Designing a minibinder against a DUF1870 family protein from Photobacterium

Target sequence: MTNYELQALRKLLFLDVAEAAKEVGEVTTRTWQRWEDGSRKVPQDIANQMNDWCQLYSDMLDDKRMNNKDITYYKALDDYENATGKRNVVVWRLTQAIYSILLLERLRTNGLD

Starting binder: MSARERYIEEILDQFERRVDKADSREEYRAYRKALEASAQLFAATGLPPEAAERFASILQRYEEKERAQ

The predicted pose of the binder on its target:
């Protein structure tokens, strides 16, 4: 995995650098920044974790398409925690990312109205 | 079995097959986190009781493997 690919996948999952460092890498923000800027090679275990999270994203898109249920957009982590009882940053960000792609698909099919 | 239930079973089969293939605590921890997130996300749209039990069972196996590393 290249440093460019790591950054692109992090953004696809709606994670900021601090969130990815803490929740995925269990490293400092500075260590994650070094992986993304190319000054340090992306570890294979980090690449594997990012691939797994992206697979979960794909699986949830397929599930939402099958059951045709609306997804709630939680603007803040506290809103997600209050509604779900879980304080899980990566899952919260995945719900935002899934909402965004389903919105795009609706706009492509039906337009803005 | 519905198409959605069959799809969930395929995802669970993949996680179950992986439980014996990891060889470090960090690898098992990463798989456990992904499995927990999967359970949470599917539960938000409705999870059949048998699927919920299977998620919990496979999750326990990952936790045991993680501790054994």
């Amino acid at each position: 995995m290249t440093n460019y690919e790591l950054q692109a996948l992090r953004k696809l999952l709606f994670l900021d650098v601090a969130e990815a460092a803490k929740e995925v890498g269990e490293v400092t923000t500075r260590t994650w920044q070094r992986w993304e800027d190319g000054s340090r090679k992306v570890p294979q275990d980090i690449a594997n974790q990012m691939n797994d999270w992206c697979q979960l994203y794909s699986d949830m898109l397929d599930d939402k398409r099958m059951n045709n249920k609306d997804i709630t957009y939680y603007k803040a982590l506290d809103d997600y925690e209050n509604a779900t009882g879980k304080r899980n940053v990566v899952v919260w960000r995945l719900t935002q990312a899934i909402y965004s792609i389903l919105l795009l698909e609706r706009l492509r099919t039906n337009g803005l109205d | 079995m519905s198409a959605r239930e069959r799809y969930i079973e395929e995802i669970l089969d993949q996680f179950e097959r992986r439980v014996d293939k990891a060889d470090s605590r960090e690898e098992y921890r990463a798989y456990r986190k992904a499995l927990e997130a999967s359970a949470q996300l599917f539960a938000a749209t409705g999870l059949p009781p048998e699927a919920a039990e299977r998620f919990a069972s496979i999750l326990q196996r990952y936790e045991e493997k993680e501790r054994a590393q």

All structures and outcomes here are computational predictions, and none has been tested by experiment.

1. The first variant pairs R29→Y with A37→W in the binder's second helix and is predicted to destabilize the complex. Originally, R29 forms a salt bridge with target E26, and A37 rests against target W53. The variant cannot be placed reliably, so its contacts are unknown. Lost charge pairing or crowding by tryptophan could be responsible. The starting design remains the current lead.

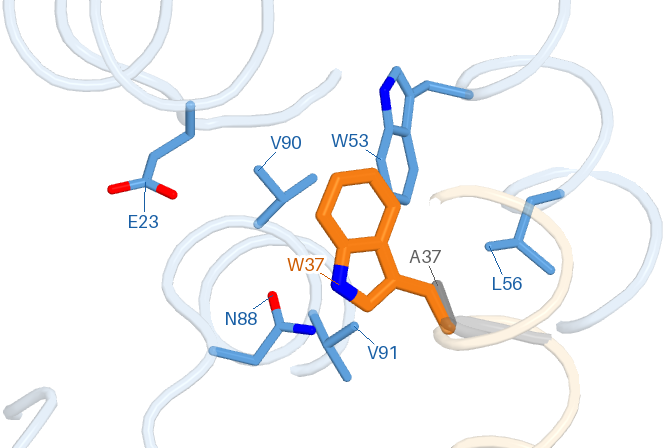
A37→W is overlaid on the earlier pose near target W53, L56 and V91, with the old side chain gray, the new one orange and target residues blue. Each close-up shows one of several predicted models, with close polar atoms joined by dashes; only those that persist from model to model count as bonds in the text.

2. Swapping Q40→E and F42→Y, also in the second helix, is predicted to stabilize the complex. E40 keeps glutamine's contact with target K86, adds a hydrogen bond to target Y80 and touches target V91. Y42 lies against target M60 and D63, as phenylalanine did. The added contacts suggest position 40 matters, although the swaps are not separated. Both enter the current lead.

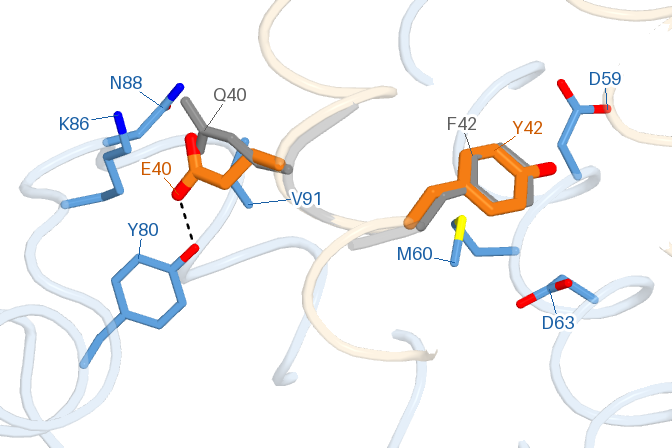
Q40→E and F42→Y are shown with target M60, D63, Y80, K86 and V91.

3. With Q14→R and T45→N, the prediction is a more stable complex. In the first helix, Q14 had no lasting partner, whereas R14 lies along target Q55 and pairs with target D59, which loses its hydrogen bond to binder Y7. N45 preserves threonine's hydrogen bond to target D63, contacts target K64 and makes a backbone hydrogen bond with target N67. Arginine plausibly suits this acidic surface. Both swaps are kept.

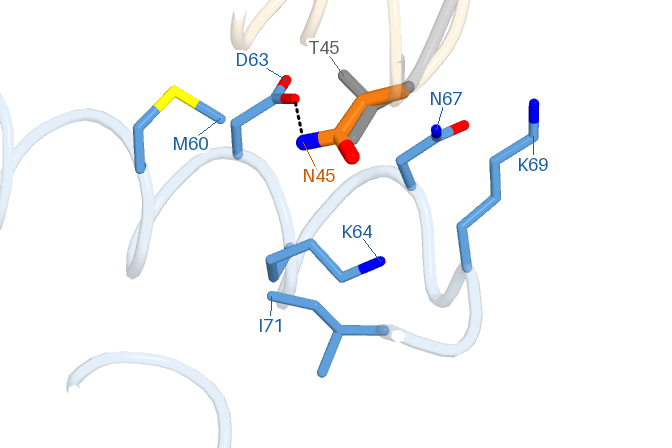
T45→N is shown beside target D63, K64 and N67.

4. R18→K together with E36→A is predicted to destabilize the complex. Lysine retains the salt bridge that R18 makes with target D52, and binder position 36 has no persistent target contact either way. The contacts therefore leave the result unexplained, and neither swap is adopted.

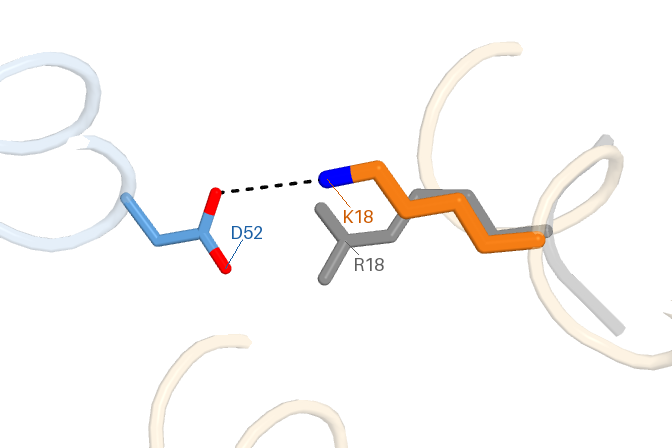
R18→K is shown with target D52.

5. E40→Q and N45→S leave predicted stability about the same. Q40 still hydrogen-bonds to target Y80 and touches target K86, but loses target V91. S45 trades asparagine's bonds to target D63 and N67 for one to target K64. Apparently these polar sites tolerate some rearrangement, and a charge at binder position 40 is not essential. The current lead stands.

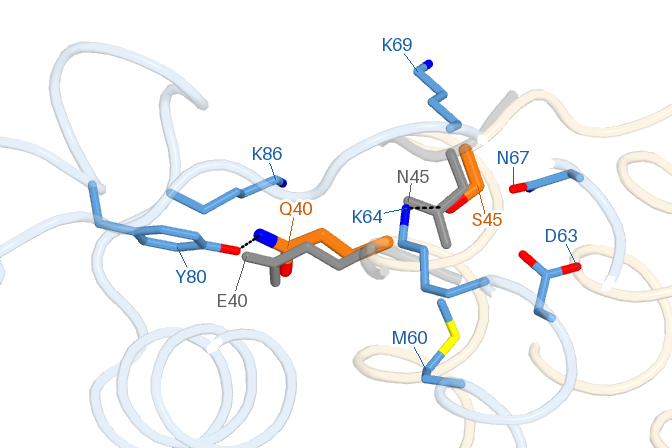
N45→S and E40→Q appear with target D63, K64, N67, Y80 and K86.

6. Combining R4→D with E40→G is predicted to destabilize the complex severely. In the current lead, R4 pairs with target D63 and touches target N67, while E40 reaches target Y80, K86 and V91. No trustworthy pose emerges for the variant, so explanations are tentative: aspartate could repel target D63, and glycine both removes a side chain and tends to weaken helices. Both are discarded.

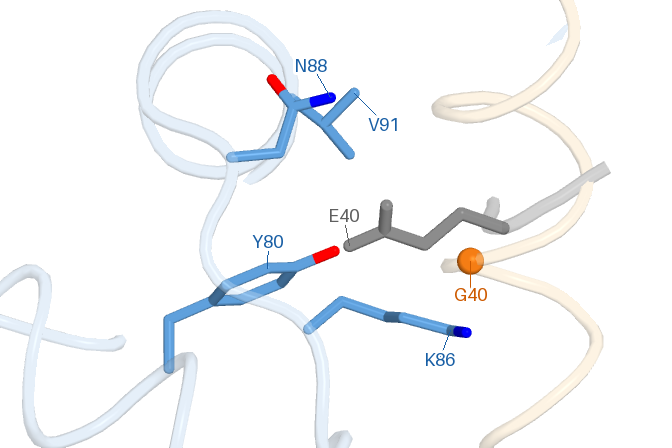
E40→G is shown near target Y80, K86 and V91.

7. The swaps K33→P and E40→P bring a large predicted destabilization. K33 had bonded to the backbone of target E23 and paired with target E26, whereas P33 only rests on target W53. P40 keeps target K86 but loses target Y80 and V91. Binder R29 also loses its salt bridge. Proline cannot donate a backbone hydrogen bond, so strain in the second helix probably compounds these losses. Neither swap survives.

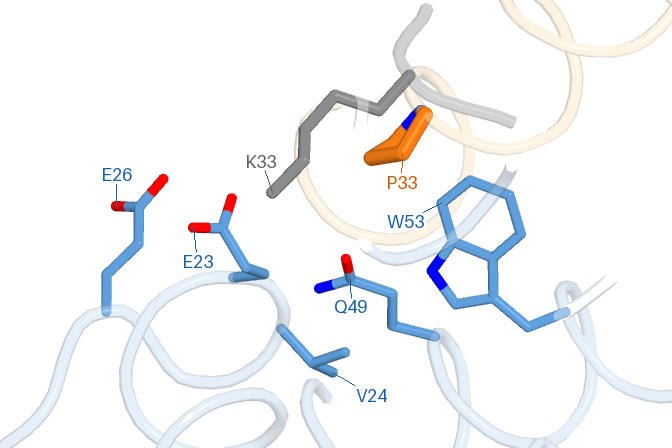
K33→P is shown among target E23, E26 and W53.

8. On its own, L41→M is predicted to stabilize the complex. Both side chains sit in the hydrophobic patch formed by target L56, M60, V91 and L94. Since the partners are unchanged, the benefit may come from fit: methionine is longer, unbranched and more flexible, and could settle more closely among them. M41 joins the current lead.

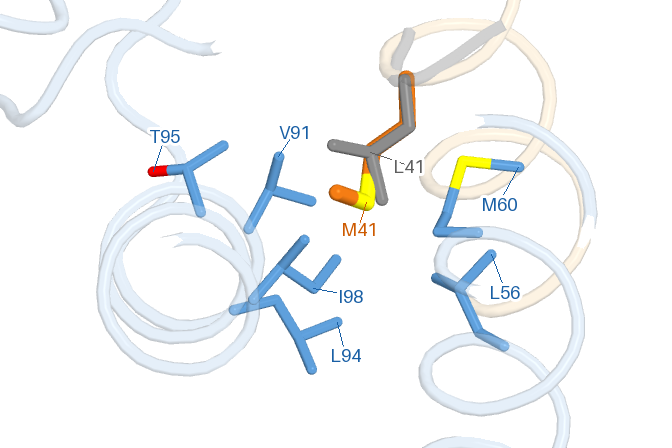
L41→M is shown with target L56, M60, V91 and L94.

9. A variant carrying A34→M and E40→M shows essentially no change in predicted stability. M34 extends alanine's contact with target D52 to target Q49 and W53. M40 gives up the hydrogen bond to target Y80 but lies against target K86, N88 and V91. Elsewhere, binder K33 loses its bond to target E23, and binder M41 loses target L56. Gains and losses may cancel, and the current lead is retained.

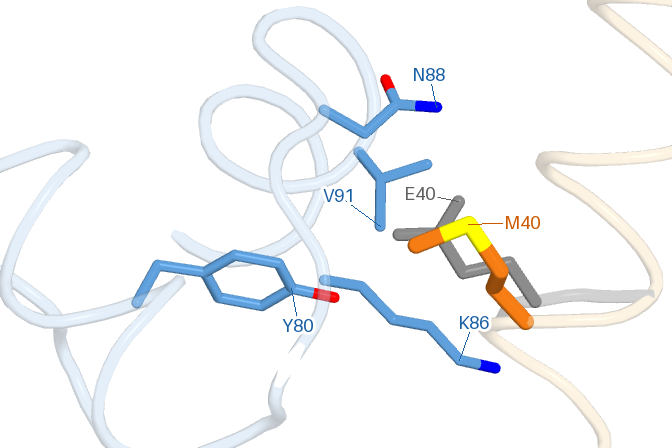
E40→M is shown beside target Y80, K86, N88 and V91.

10. R18→Y with A44→E is predicted to destabilize the complex sharply. Tyrosine finds no stable partner where arginine formed a salt bridge with target D52, and binder A34 also loses contact with that aspartate. E44 merely grazes target Y74, much as alanine grazed target K69. The missing charge pair is a plausible cause, though glutamate may contribute. Both swaps are dropped.

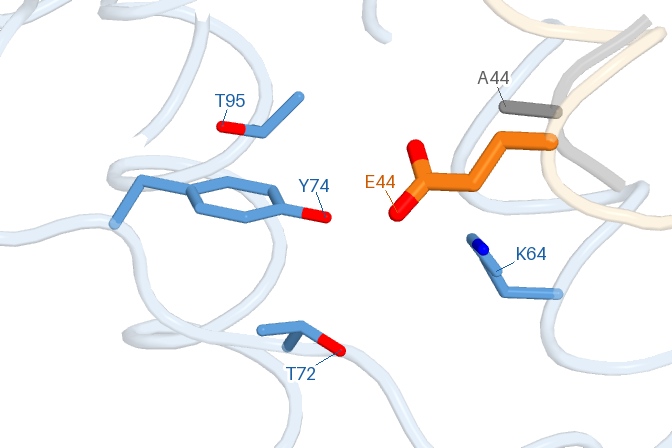
A44→E is shown near target K64, T72, Y74 and T95.

11. Introducing A34→V and A44→N is predicted to stabilize the complex. Where alanine touched only target D52, V34 also meets target W53 and L56, offering a compact nonpolar surface to hydrophobic neighbors. N44 replaces a glancing contact with a hydrogen bond to target Y80. Either swap could supply the benefit, and both pass into the current lead.

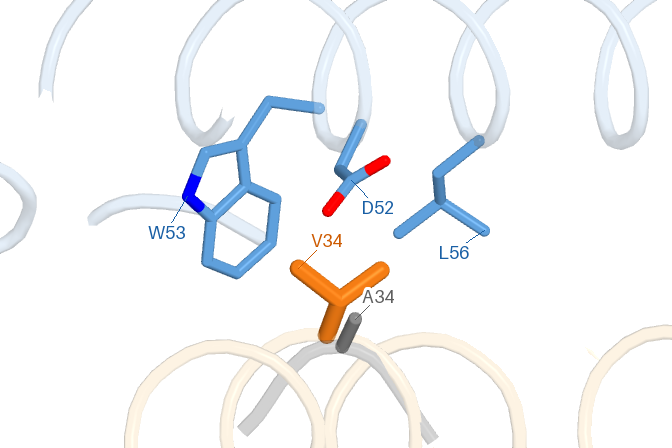
A34→V is shown with target D52, W53 and L56.

12. The binder swaps F15→Y and E26→Q make the predicted complex more stable. Neither original residue holds a steady target contact. Y15 only brushes target L56 and D59, and Q26 brushes target D45. Binder K33 gains a hydrogen bond to target Q49, while binder V34 loses target L56. These small changes do not clearly explain the outcome, though removing a negative charge near an acidic surface may help. Both are carried forward.

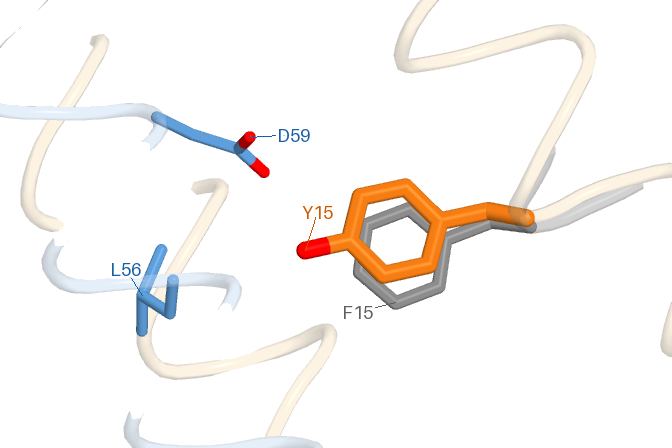
F15→Y is shown near target L56 and D59.

13. I11→K alone is predicted to destabilize the complex greatly. Isoleucine in the first helix rests against target D59, and lysine forms a salt bridge with it instead. However, the binder shifts: its R4 loses target D63 and N67, and its Y7 moves from target M66 toward target Q55 and D59. The new charge pair seems a poor substitute for isoleucine's nonpolar fit. I11 stays.

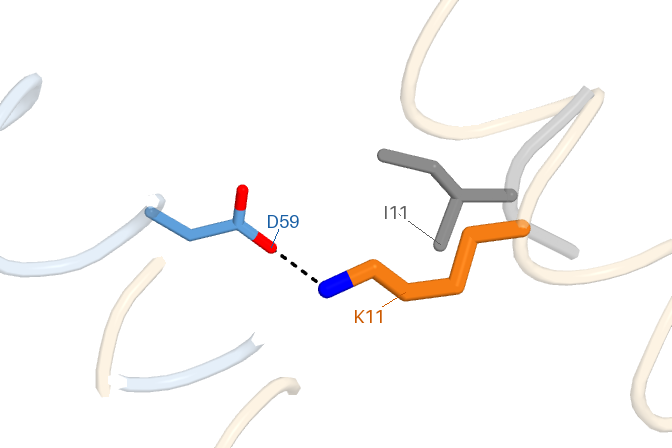
I11→K is shown beside target D59, with the old binder overlaid on the new pose.

14. For M41→E, the prediction is a strong destabilization. Glutamate still touches target M60 and V91 but loses methionine's contacts with target L56 and L94. It hydrogen-bonds to target Y80, while neighboring binder E40 loses that same bond. Putting a carboxylate against a hydrophobic patch probably costs more in lost hydration than it returns. The current lead keeps M41.

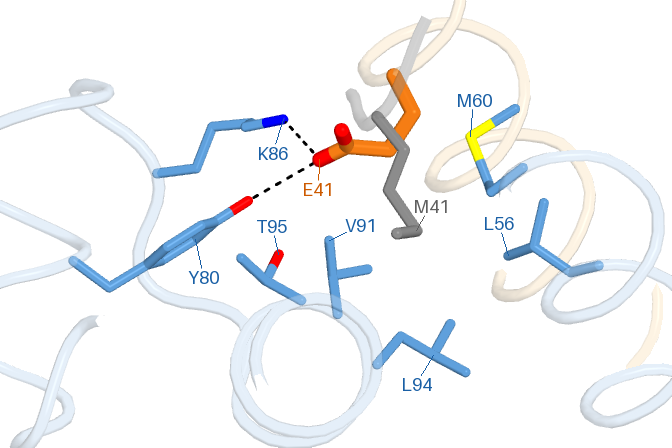
M41→E is shown among target L56, M60, Y80, V91 and L94.

15. Together, E40→Q and M41→Q are predicted to destabilize the complex substantially. Q40 keeps target Y80 and K86 but loses target V91. Q41 behaves like the glutamate before it, bonding to target Y80 while abandoning target L56 and L94. Because Q40 was tolerated in variant 5, position 41 is the likelier cause, suggesting that even uncharged polar groups suit this patch poorly. Neither is kept.

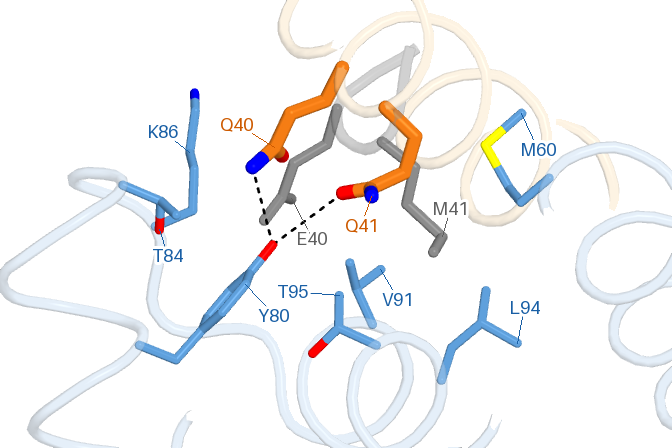
M41→Q and E40→Q appear with target M60, Y80, K86, V91 and L94.

16. Pairing I11→K with S38→R yields a far less stable predicted complex. K11 adds a salt bridge to isoleucine's contact with target D59. R38 pairs with the same aspartate and lies against target L56, which serine only skimmed. Meanwhile, binder R14 loses target Q55 and D59, so the positive side chains may be competing. Since I11→K was already costly alone, the effect of R38 is unclear. The current lead is unchanged.

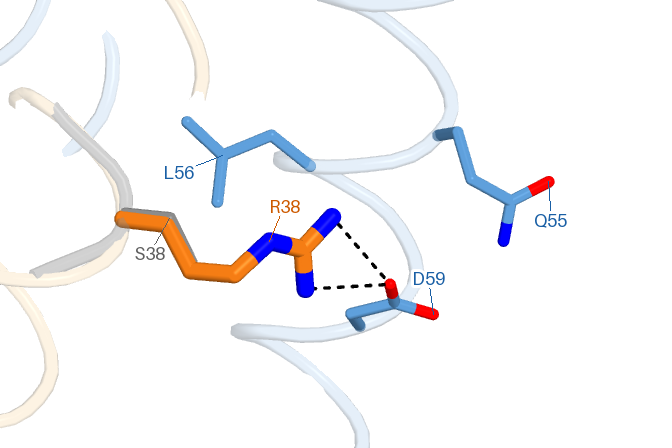
S38→R is shown with target Q55, L56 and D59.

17. Y31→Q plus E40→V is predicted to destabilize the complex. Binder position 31 makes only marginal contact with target D52 before and after. V40 loses glutamate's hold on target Y80 and V91 and scarcely reaches target K86. A short, branched side chain may be unable to span this gap, although losing tyrosine could also matter. Both swaps are set aside.

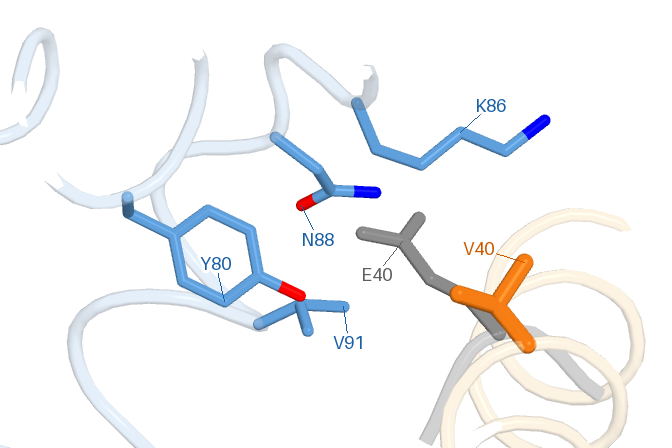
E40→V is shown near target Y80, K86 and V91.

18. With K33→L and E40→A, predicted stability falls steeply. K33 had hydrogen-bonded to target Q49 and the backbone of target E23 and V24, and paired with target E26. Leucine only leans on target W53. A40 loses target Y80 and V91 and just brushes target K86. The pose shifts too, separating binder R4 from target D63. Losing both polar anchors probably loosens the second helix. Neither swap is retained.

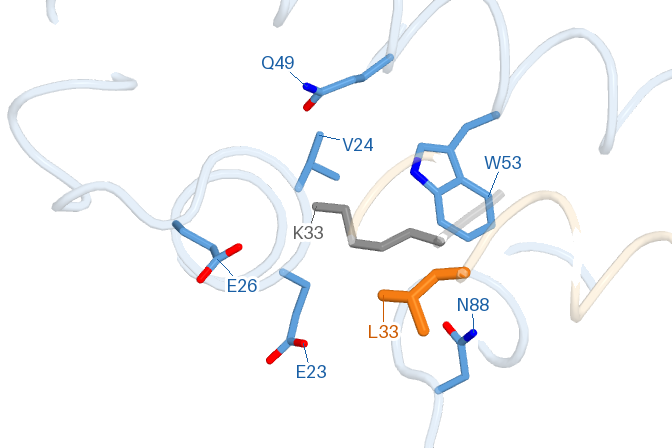
K33→L is shown among target E23, V24, E26, Q49 and W53.

19. K33→R combined with Y42→R is predicted to destabilize the complex. R33 preserves lysine's links to target E23 and E26 but not those to target V24 and Q49. R42 still touches target M60 and forms a salt bridge with target D63, where the tyrosine ring had rested. Lysine's compact tip or tyrosine's flat surface may fit better, but this variant cannot say which. The current lead holds.

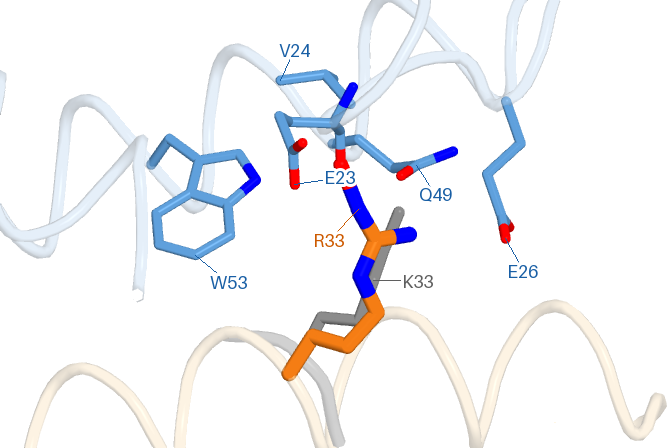
K33→R is shown with target E23, V24, E26 and Q49.

The best design carries Q14→R, F15→Y, E26→Q, A34→V, Q40→E, L41→M, F42→Y, A44→N and T45→N. It has a confidently modelled interface and is predicted to form a far more stable complex than the starting binder.

Final binder: MSARERYIEEILDRYERRVDKADSRQEYRAYRKVLEASAEMYANNGLPPEAAERFASILQRYEEKERAQ

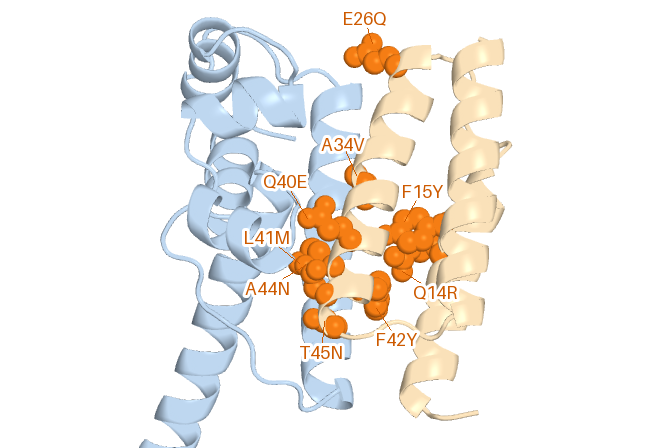
The final complex shows the target in pale blue and the binder in pale orange, with side chains that differ from the start as orange spheres.

The predictions favor a hydrophobic center with polar anchors around it. The clearest preferences, supported by single swaps, are methionine at binder position 41, against target L56, M60, V91 and L94, and isoleucine over lysine at binder position 11. Binder A37 and V34 offer small nonpolar surfaces to target W53, and an aromatic ring at binder position 42 covers target M60.

The remaining preferences come from combined swaps and are less certain. They favor binder arginines at 4, 14, 18 and 29, facing target D63, D59, D52 and E26 respectively, and lysine at 33, against the target's E23 and V24 backbone. Binder position 40 seems to need a long side chain reaching target K86, while asparagines at 44 and 45 supply hydrogen bonds to target Y80 and D63.

The predictions argue against polar residues at binder position 41, short ones at 40, proline or glycine in the second helix, and extra positive charges crowding target D59. A new salt bridge is no guarantee of better predicted binding when it displaces existing contacts.